Mutating a nanobody against an Actinomycetota transposase

An arginine, long and positively charged, stood on a strand of the target among aliphatic and aromatic neighbors. The target was a transposase from Actinomycetota, possibly a single domain of it, and the binder was a nanobody modelled against that surface. Nothing was measured at the bench: every structure and outcome described here was predicted by computer.

Target sequence: MADATERQALAEMTEERGWTRRVTDRVDIYLRGAARIRVIWQGEEAISGGSRYHDDGMEQYTRDLATVKGWLTH

Starting nanobody: EVQLVESGGGLVQPGGSLRLSCAASGFTVSSSGMGWFRQAPGQEREFVAWISSRSGRTYYSDSAKGRFTISRDNAKNTVYLQMNSLKPEDTGVYFCAKFNIDPDDEDYDDSWGQGTQVTVSS

Modelled complex:
């Protein structure tokens, strides 16, 4: 069996938690109700940025993938 | 080409004030969400302030709330960060950024300035 990339693994994990993913090149936008999480990938194994929003207001920013995973698994 | 140029950083004593400017070109500042971020050596870049594209509502991190004000001047195509009651913990490089958060837009990449140094020393 082939190992999933970090990007693919995150997408699979979040689907069970009600997130919808919109994909544009190296950017994933995760949407759930008023919550939005924007993830910018550098390759398929690391991120260059992540930001969390409620409606149109930013709540947090990070460059740490573990932090983004925490947002999406909560 | 999108360009963001920060200015206004410097050395200031605790309790002092600075106003940072972010001159934008290649897009209209009111058409995109924009924010200020800061990074101290050895630390993650962190959110400071955000102004939403259409509503113009402003949002702040807990550490900035009550002391900092983000604003924009559409005629000058410039975003500002007024920083008051500065503390040594505010020391870092401050970056202006443009984030396109519309899920239907094909260009989601961040645009960042090169940063301006703010040093608050006692």
């Amino acid at each position: 069996m082939a190992d999933a990339t970090e990007r693919q693994a995150l997408a699979e994990m979040t689907e069970e938690r009600g997130w919808t993913r919109r994909v544009t090149d190296r950017v994933d936008i995760y949407l759930r109700g008023a919550a939005r999480i924007r993830v910018i990938w550098q390759g398929e194994e690391a991120i260059s940025g992540g930001s969390r929003y409620h409606d149109d207001g930013m709540e947090q920013y990070t460059r740490d993938l573990a932090t983004v995973k925490g947002w999406l698994t909560h | 080409e999108v360009q963001l140029v920060e200015s206004g950083g410097g050395l200031v004593q605790p309790g002092g004030s600075l106003r940072l400017s972010c001159a934008a070109s290649g897009f209209t500042v009111s058409s995109s969400g924009m924010g200020w971020f800061r990074q101290a050596p050895g630390q993650e870049r962190e959110f400071v302030a955000w102004i939403s594209s259409r509503s113009g509502r402003t949002y702040y991190s807990d550490s900035a709330k009550g002391r900092f004000t983000i604003s924009r001047d559409n005629a000058k195509n410039t975003v500002y960060l007024q920083m008051n009651s500065l503390k040594p913990e505010d020391t870092g490089v401050y970056f202006c950024a443009k984030f396109n958060i519309d899920p239907d837009d094909e260009d989601y990449d961040d645009s960042w300035g090169q940063g301006t140094q703010v040093t608050v020393s006692s």

Residues are numbered sequentially along each chain, without an antibody scheme. In the starting model, the nanobody's CDR3 lay across the strands bearing target Arg22, Arg36 and Arg38, its CDR2 met the loop at target Asp56, and framework side chains covered target Met58 and Tyr61. Each step mutated the parent, meaning the best design up to that point, and was compared with it.

The first step was S52I, in CDR2, where the serine lay against target Asp56 and hydrogen bonded to it. The variant scored far below the parent. It could not be placed reliably on the target, so its contacts were unknown. Isoleucine is bulkier and has no hydroxyl, which probably made it a poor neighbor for the carboxylate.

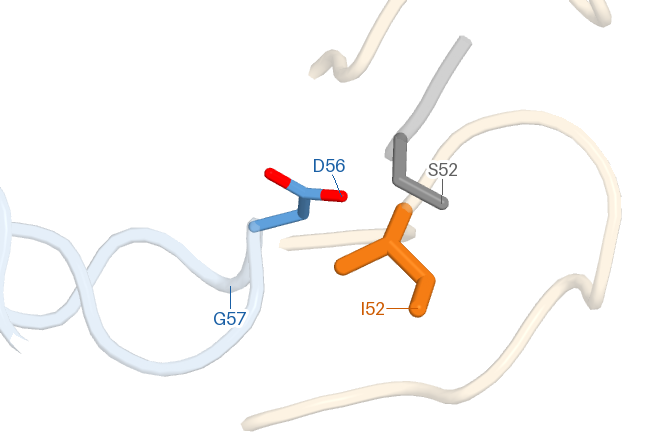
S52I beside target Asp56 and Gly57, with the old side chain in gray, the new one in orange and target residues in blue. Here and below, any dashes link polar atoms that lie close in one sampled model; some don't hold up in repeat predictions, and the text doesn't count them.

Step two combined the CDR3 mutations N100Q/Y108L. Both original residues made backbone hydrogen bonds to target Arg38, and the tyrosine also rested on target Thr24 and Val27. The pair was computed to be favorable and was carried forward. The backbone bonds survived, and binder Leu108 now lay on target Val27 and Ile29. Leucine plausibly suited that aliphatic patch, though neither mutation was tried alone to earn the credit.

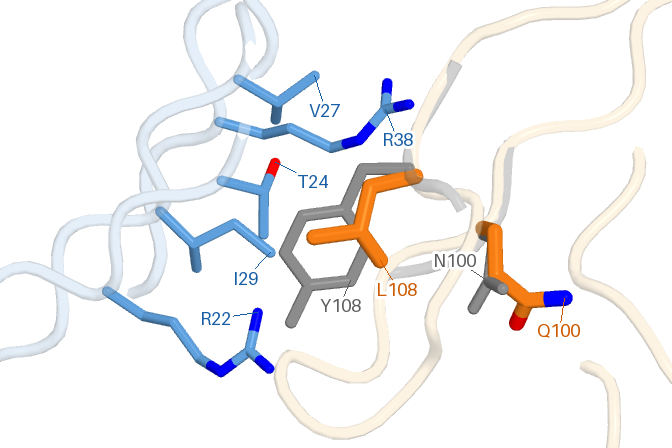
N100Q/Y108L with target Arg22, Thr24, Val27, Ile29 and Arg38.

Next, D110W replaced a CDR3 aspartate that formed a salt bridge with target Arg38 and touched target Ile40. This was computed to be strongly unfavorable, and no dependable complex emerged. The likely cost was trading a complementary charge for a large ring with little room to fit.

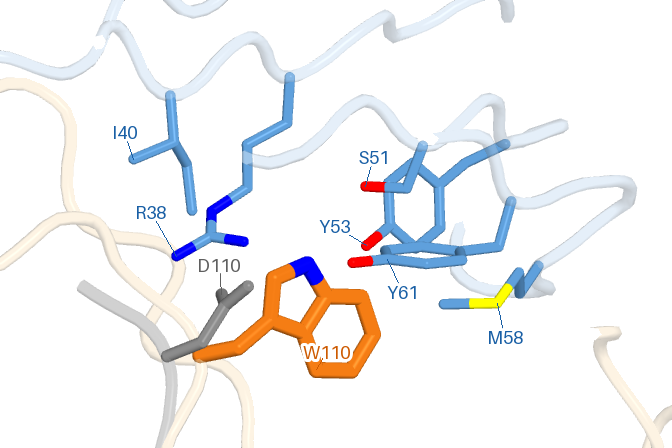
D110W laid onto the parent's pose, with target Arg38, Ile40, Met58 and Tyr61.

S53A removed the hydroxyl from a CDR2 serine that had no lasting contact with the target. It scored above the parent and took its place. The alanine made no steady contact either, but elsewhere binder Arg45 settled against target Tyr61 and Arg63, binder Phe99 reached target Arg38, and binder Ser55 lost its hydrogen bond to target Asp56. The benefit was presumably indirect, perhaps a change in how the nanobody was seated.

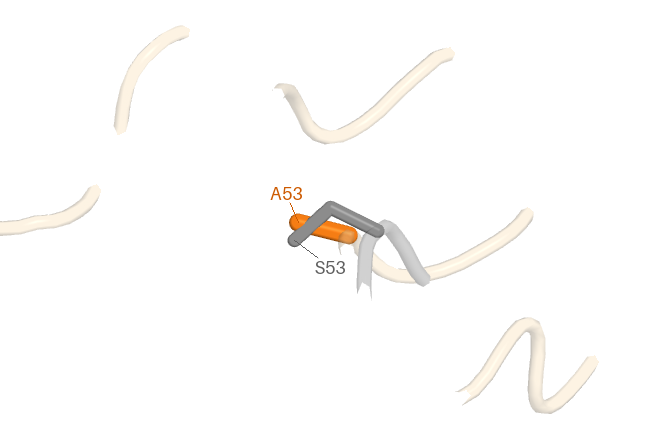
S53A, with no target residue near enough to be drawn.

In step five, P103D changed a CDR3 proline that sat against target Arg22 and Leu31 and made a backbone hydrogen bond to that arginine. The result scored below the parent. The aspartate formed a salt bridge with target Arg22, but the proline's contacts disappeared, as did the packing gained in the previous step, and binder Asp107 came close to the like charge of target Asp25. The new ion pair apparently did not repay those losses.

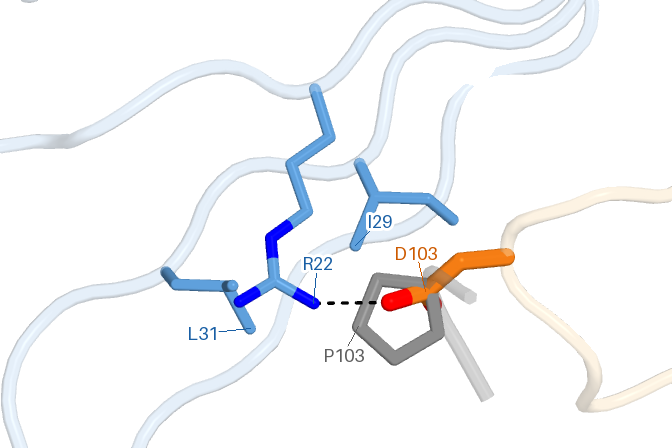
P103D with target Arg22, Ile29 and Leu31.

F99W/D109R altered both ends of CDR3. Binder Phe99 had touched target Arg38, Met58 and Tyr61, while binder Asp109 had a salt bridge with target Arg26 and a backbone hydrogen bond to target Arg38. Together the mutations scored far below the parent, leaving the binding geometry uncertain. Reversing a charge beside target arginines could have caused repulsion, and the larger ring could have caused crowding, but the effects could not be separated.

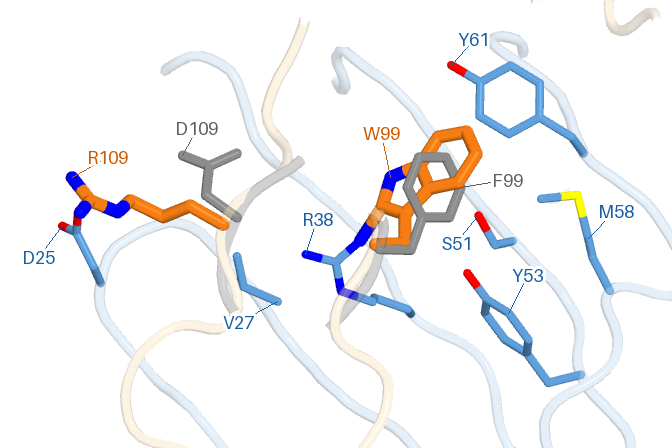
F99W/D109R with target Asp25, Val27, Arg38, Met58 and Tyr61.

Step seven was S52R/D102W. Binder Ser52 still hydrogen bonded to target Asp56, and Asp102 in CDR3 only grazed target Arg36. The combination was computed to be highly unfavorable and gave no trustworthy placement. Although arginine can pair with aspartate, this result and S52I were both consistent with a need for a small residue at binder position 52. The tryptophan may also have contributed.

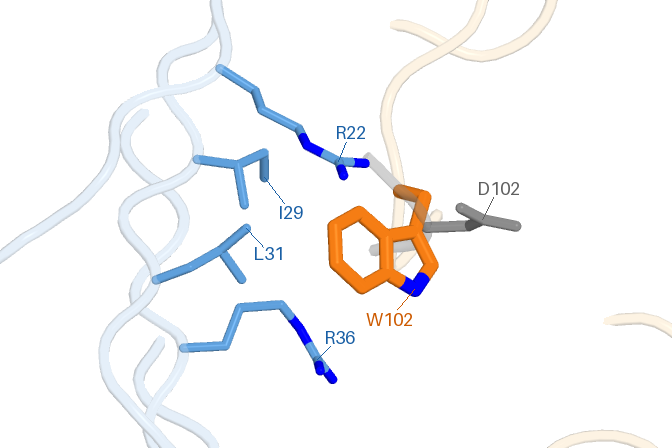
D102W with target Arg22, Ile29, Leu31 and Arg36.

F99Q put an amide in place of the CDR3 ring that lay among target Arg38, Met58 and Tyr61. It scored below the parent. The glutamine found hydrogen bonds to target Ser51 and Tyr53 but gave up the ring's packing, and binder Arg45 no longer rested on target Arg63. A buried polar group must shed its water, so the new bonds were probably worth less than the nonpolar contact they replaced.

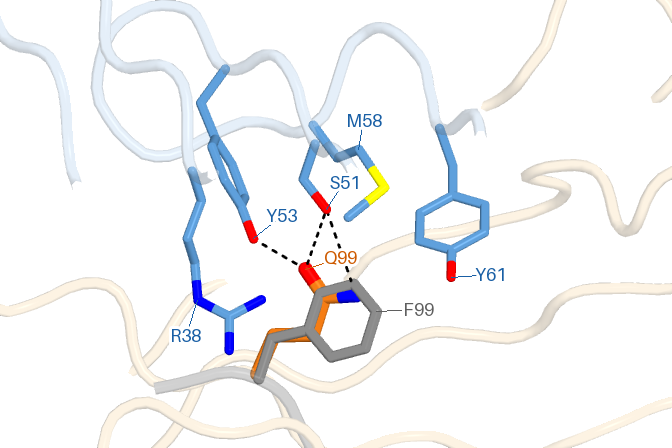
F99Q with target Arg38, Ser51, Tyr53, Met58 and Tyr61.

With P103E, a longer acid replaced the proline next to target Arg22 and Leu31. The mutation was computed to be unfavorable. The glutamate held no stable contact, and although binder Ser55 regained its bond to target Asp56, binder Arg45 and Phe99 lost packing and binder Glu44 approached target Asp64. As with aspartate, charge seemed a poor substitute for the proline's shape.

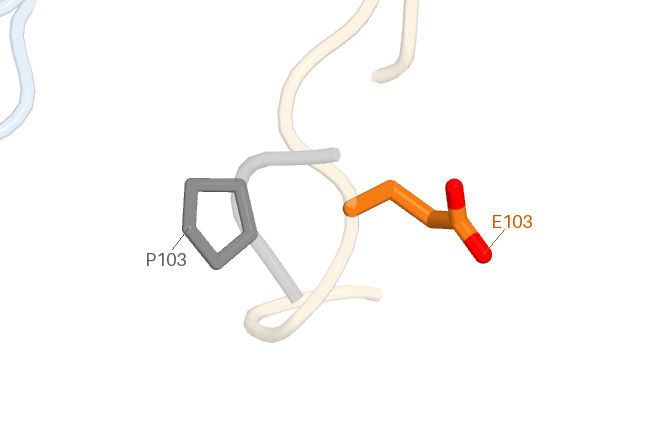
P103E, with the parent laid onto the new pose and no target residue near enough to be drawn.

Step ten, W50Y, shrank a CDR2 ring that covered target Tyr53, Gly57 and Met58 and hydrogen bonded to the backbone of target Asp56. This variant scored far below the parent, with no well-defined bound arrangement. Tyrosine is also aromatic, but it probably could reproduce neither the breadth of the indole nor the position of its hydrogen bond donor.

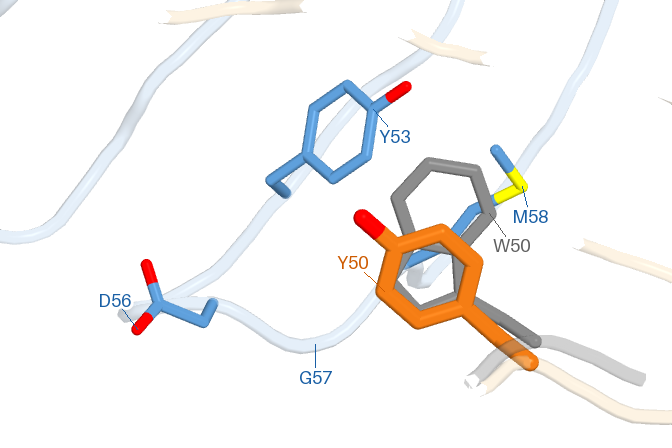
W50Y with target Tyr53, Asp56, Gly57 and Met58.

D110W then came up on the current parent, in which the aspartate only brushed target Arg38 and Ile40. Once more it was computed to be strongly unfavorable, and the complex could not be modelled with confidence. Such light contacts did not explain so large a drop, which suggested that bulk or the shape of CDR3 mattered too.

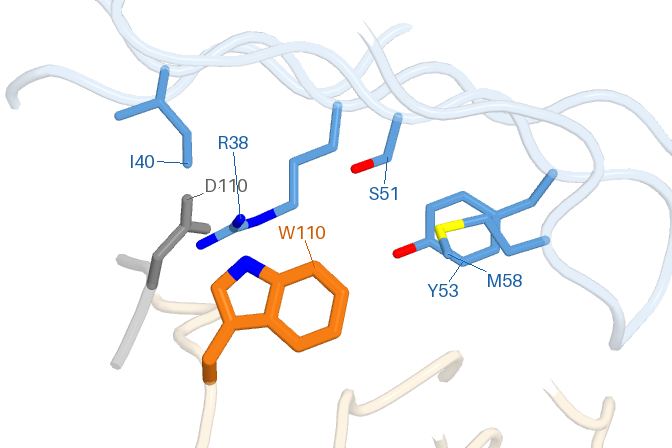
D110W with target Arg38, Ile40, Ser51, Tyr53 and Met58.

Q100R/D110R changed that same aspartate along with binder Gln100, whose backbone bonded to target Arg38. The double mutant scored far below the parent and had no reliable position on the target. Adding positive charges while removing a negative one probably clashed with this arginine-rich face, though the share of each mutation was unknown.

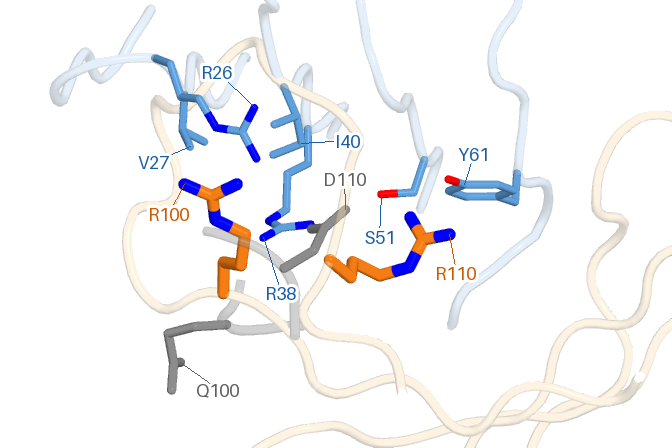
Q100R/D110R laid onto the parent's pose, with target Arg26, Val27, Arg38 and Ile40.

In I101D, the outgoing CDR3 isoleucine leaned on target Arg36 and Tyr53 and made a backbone hydrogen bond to that arginine. The change was computed to be unfavorable. The aspartate kept the backbone bond but none of the packing, and binder Pro103 stopped packing against target Arg22. Binder Ser55 and Phe99 gained contacts, while binder Glu44 neared target Asp64. Nonpolar contact seemed more useful here than an opposite charge.

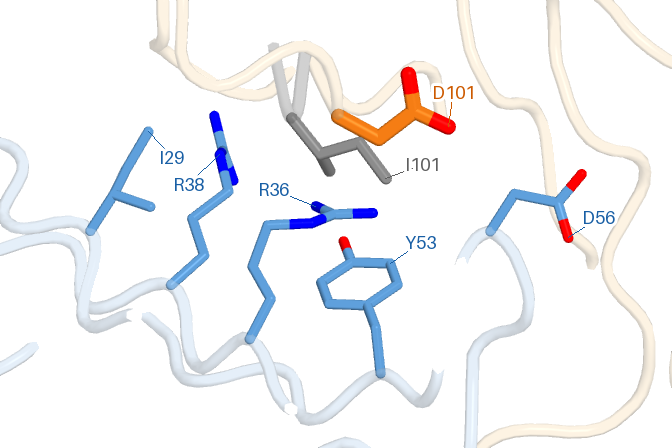
I101D with target Ile29, Arg36, Arg38, Tyr53 and Asp56.

Step fourteen was S55A, at a CDR2 serine that by then made only glancing contact with target Asp56. Scoring above the parent, the variant became the new one. The alanine had no persistent target contact, so the contacts offered no clear explanation beyond suggesting that the hydroxyl was dispensable.

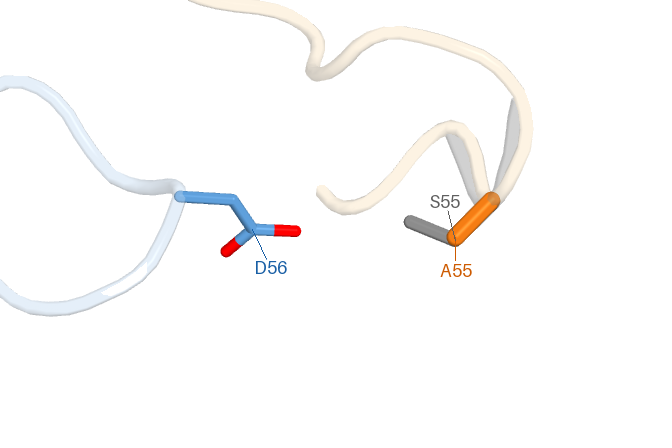
S55A with target Asp56.

P103G removed the ring that rested on target Arg22 and Leu31. It scored below the parent. Glycine hardly reached the arginine, binder Leu108 lost target Thr24 and Val27, and binder Phe99 lost target Arg38, although binder Glu44 gained a hydrogen bond to target Thr62. Taken with the acidic replacements, this suggested that proline both supplied contact and held CDR3 in shape.

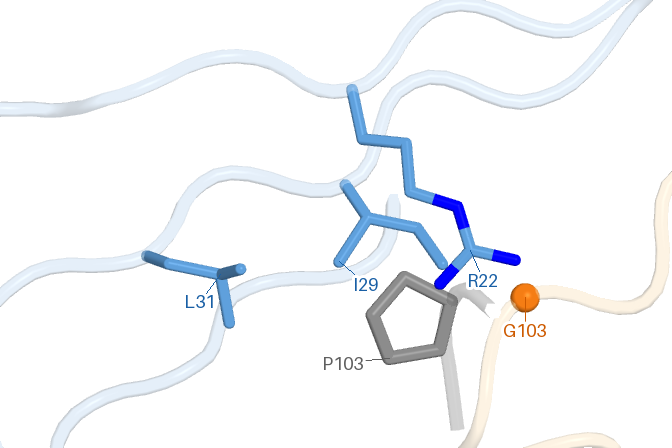
P103G with target Arg22, Ile29 and Leu31.

F99M substituted a flexible, nonpolar chain for the ring then touching target Arg38, Ser51, Met58 and Tyr61. The mutation was computed to be favorable and was kept. Methionine retained contact with target Arg38 and Tyr61, while binder Glu44 bonded to target Thr62 and binder Ile101 reached target Asp56. Unlike glutamine, it preserved the position's hydrophobic character, and its flexibility may have let the surrounding residues fit better.

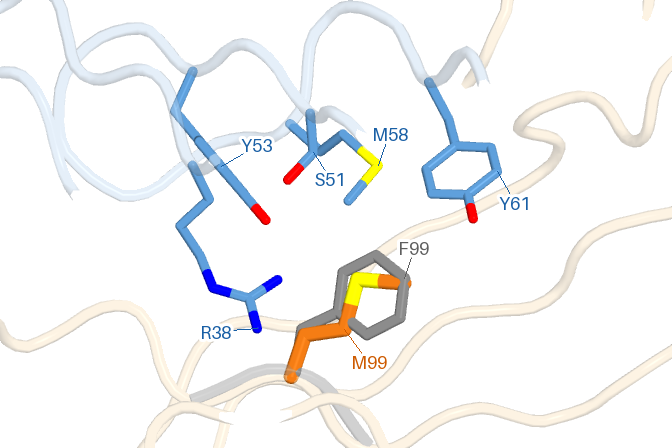
F99M with target Arg38, Ser51, Tyr53, Met58 and Tyr61.

D102T replaced the CDR3 aspartate that skimmed target Arg36. The variant scored below the parent. Threonine touched the arginine just as lightly, but binder Met99 exchanged target Arg38 for Met58, binder Ile101 lost its packing on target Arg36, and binder Arg45 left target Tyr61. The aspartate may have helped through loop conformation or longer-range attraction to the basic surface.

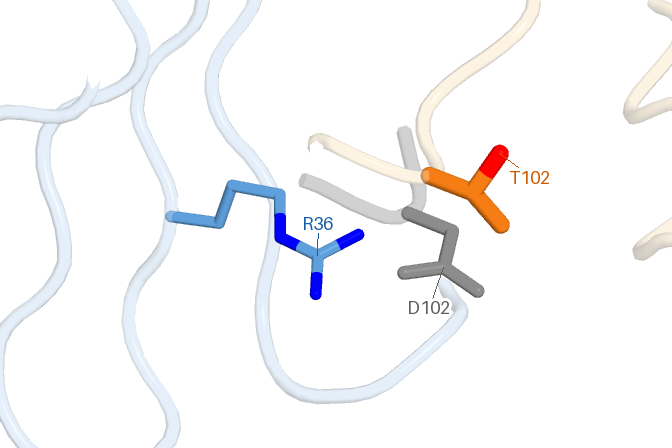
D102T with target Arg36.

The best design was therefore the parent produced in step sixteen, carrying S53A/S55A/F99M/N100Q/Y108L. It scored far above the starting nanobody, and its interface was predicted with confidence.

Final nanobody: EVQLVESGGGLVQPGGSLRLSCAASGFTVSSSGMGWFRQAPGQEREFVAWISARAGRTYYSDSAKGRFTISRDNAKNTVYLQMNSLKPEDTGVYFCAKMQIDPDDEDLDDSWGQGTQVTVSS

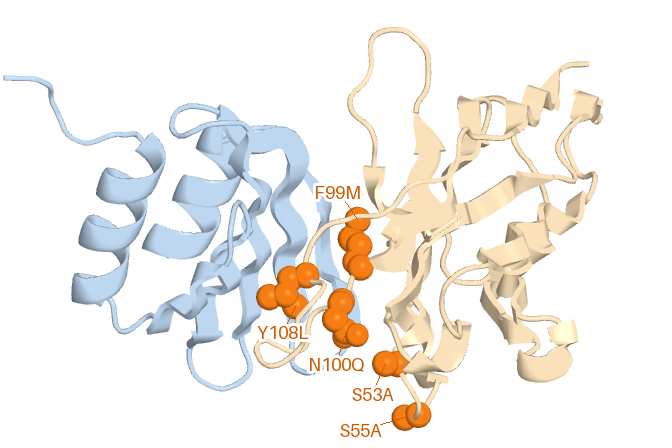
The whole final complex, with the target in pale blue, the binder in pale orange and the side chains that differ from the start as orange spheres.

Overall, the predictions favored a binder that met this target's arginines with acids and backbone hydrogen bonds while covering the nonpolar surface between them. In the final model, binder Asp104, Asp109 and Asp110 paired with target Arg22, Arg26 and Arg38, respectively, and the backbone at binder positions 100, 101 and 108 bonded to target Arg36 or Arg38. The preferred CDR3 had a flexible hydrophobic residue at 99, isoleucine at 101, aspartate at 102 and proline at 103, with glutamine at 100 and leucine at 108 favored as a pair.

Around target Asp56, the predictions favored the binder's broad Trp50 and small, polar Ser52, supported by its Arg57 and Tyr59, with alanine at binder positions 53 and 55. Framework Phe37, Phe47 and Trp112 covered the strand from target Met58 to Tyr61, though they were never varied. The changes to avoid were bulk at binder positions 52 and 110, a smaller ring at 50, polar replacements at 99 and 101, loss of the proline at 103 and, judging only from paired mutations, added arginines in CDR3.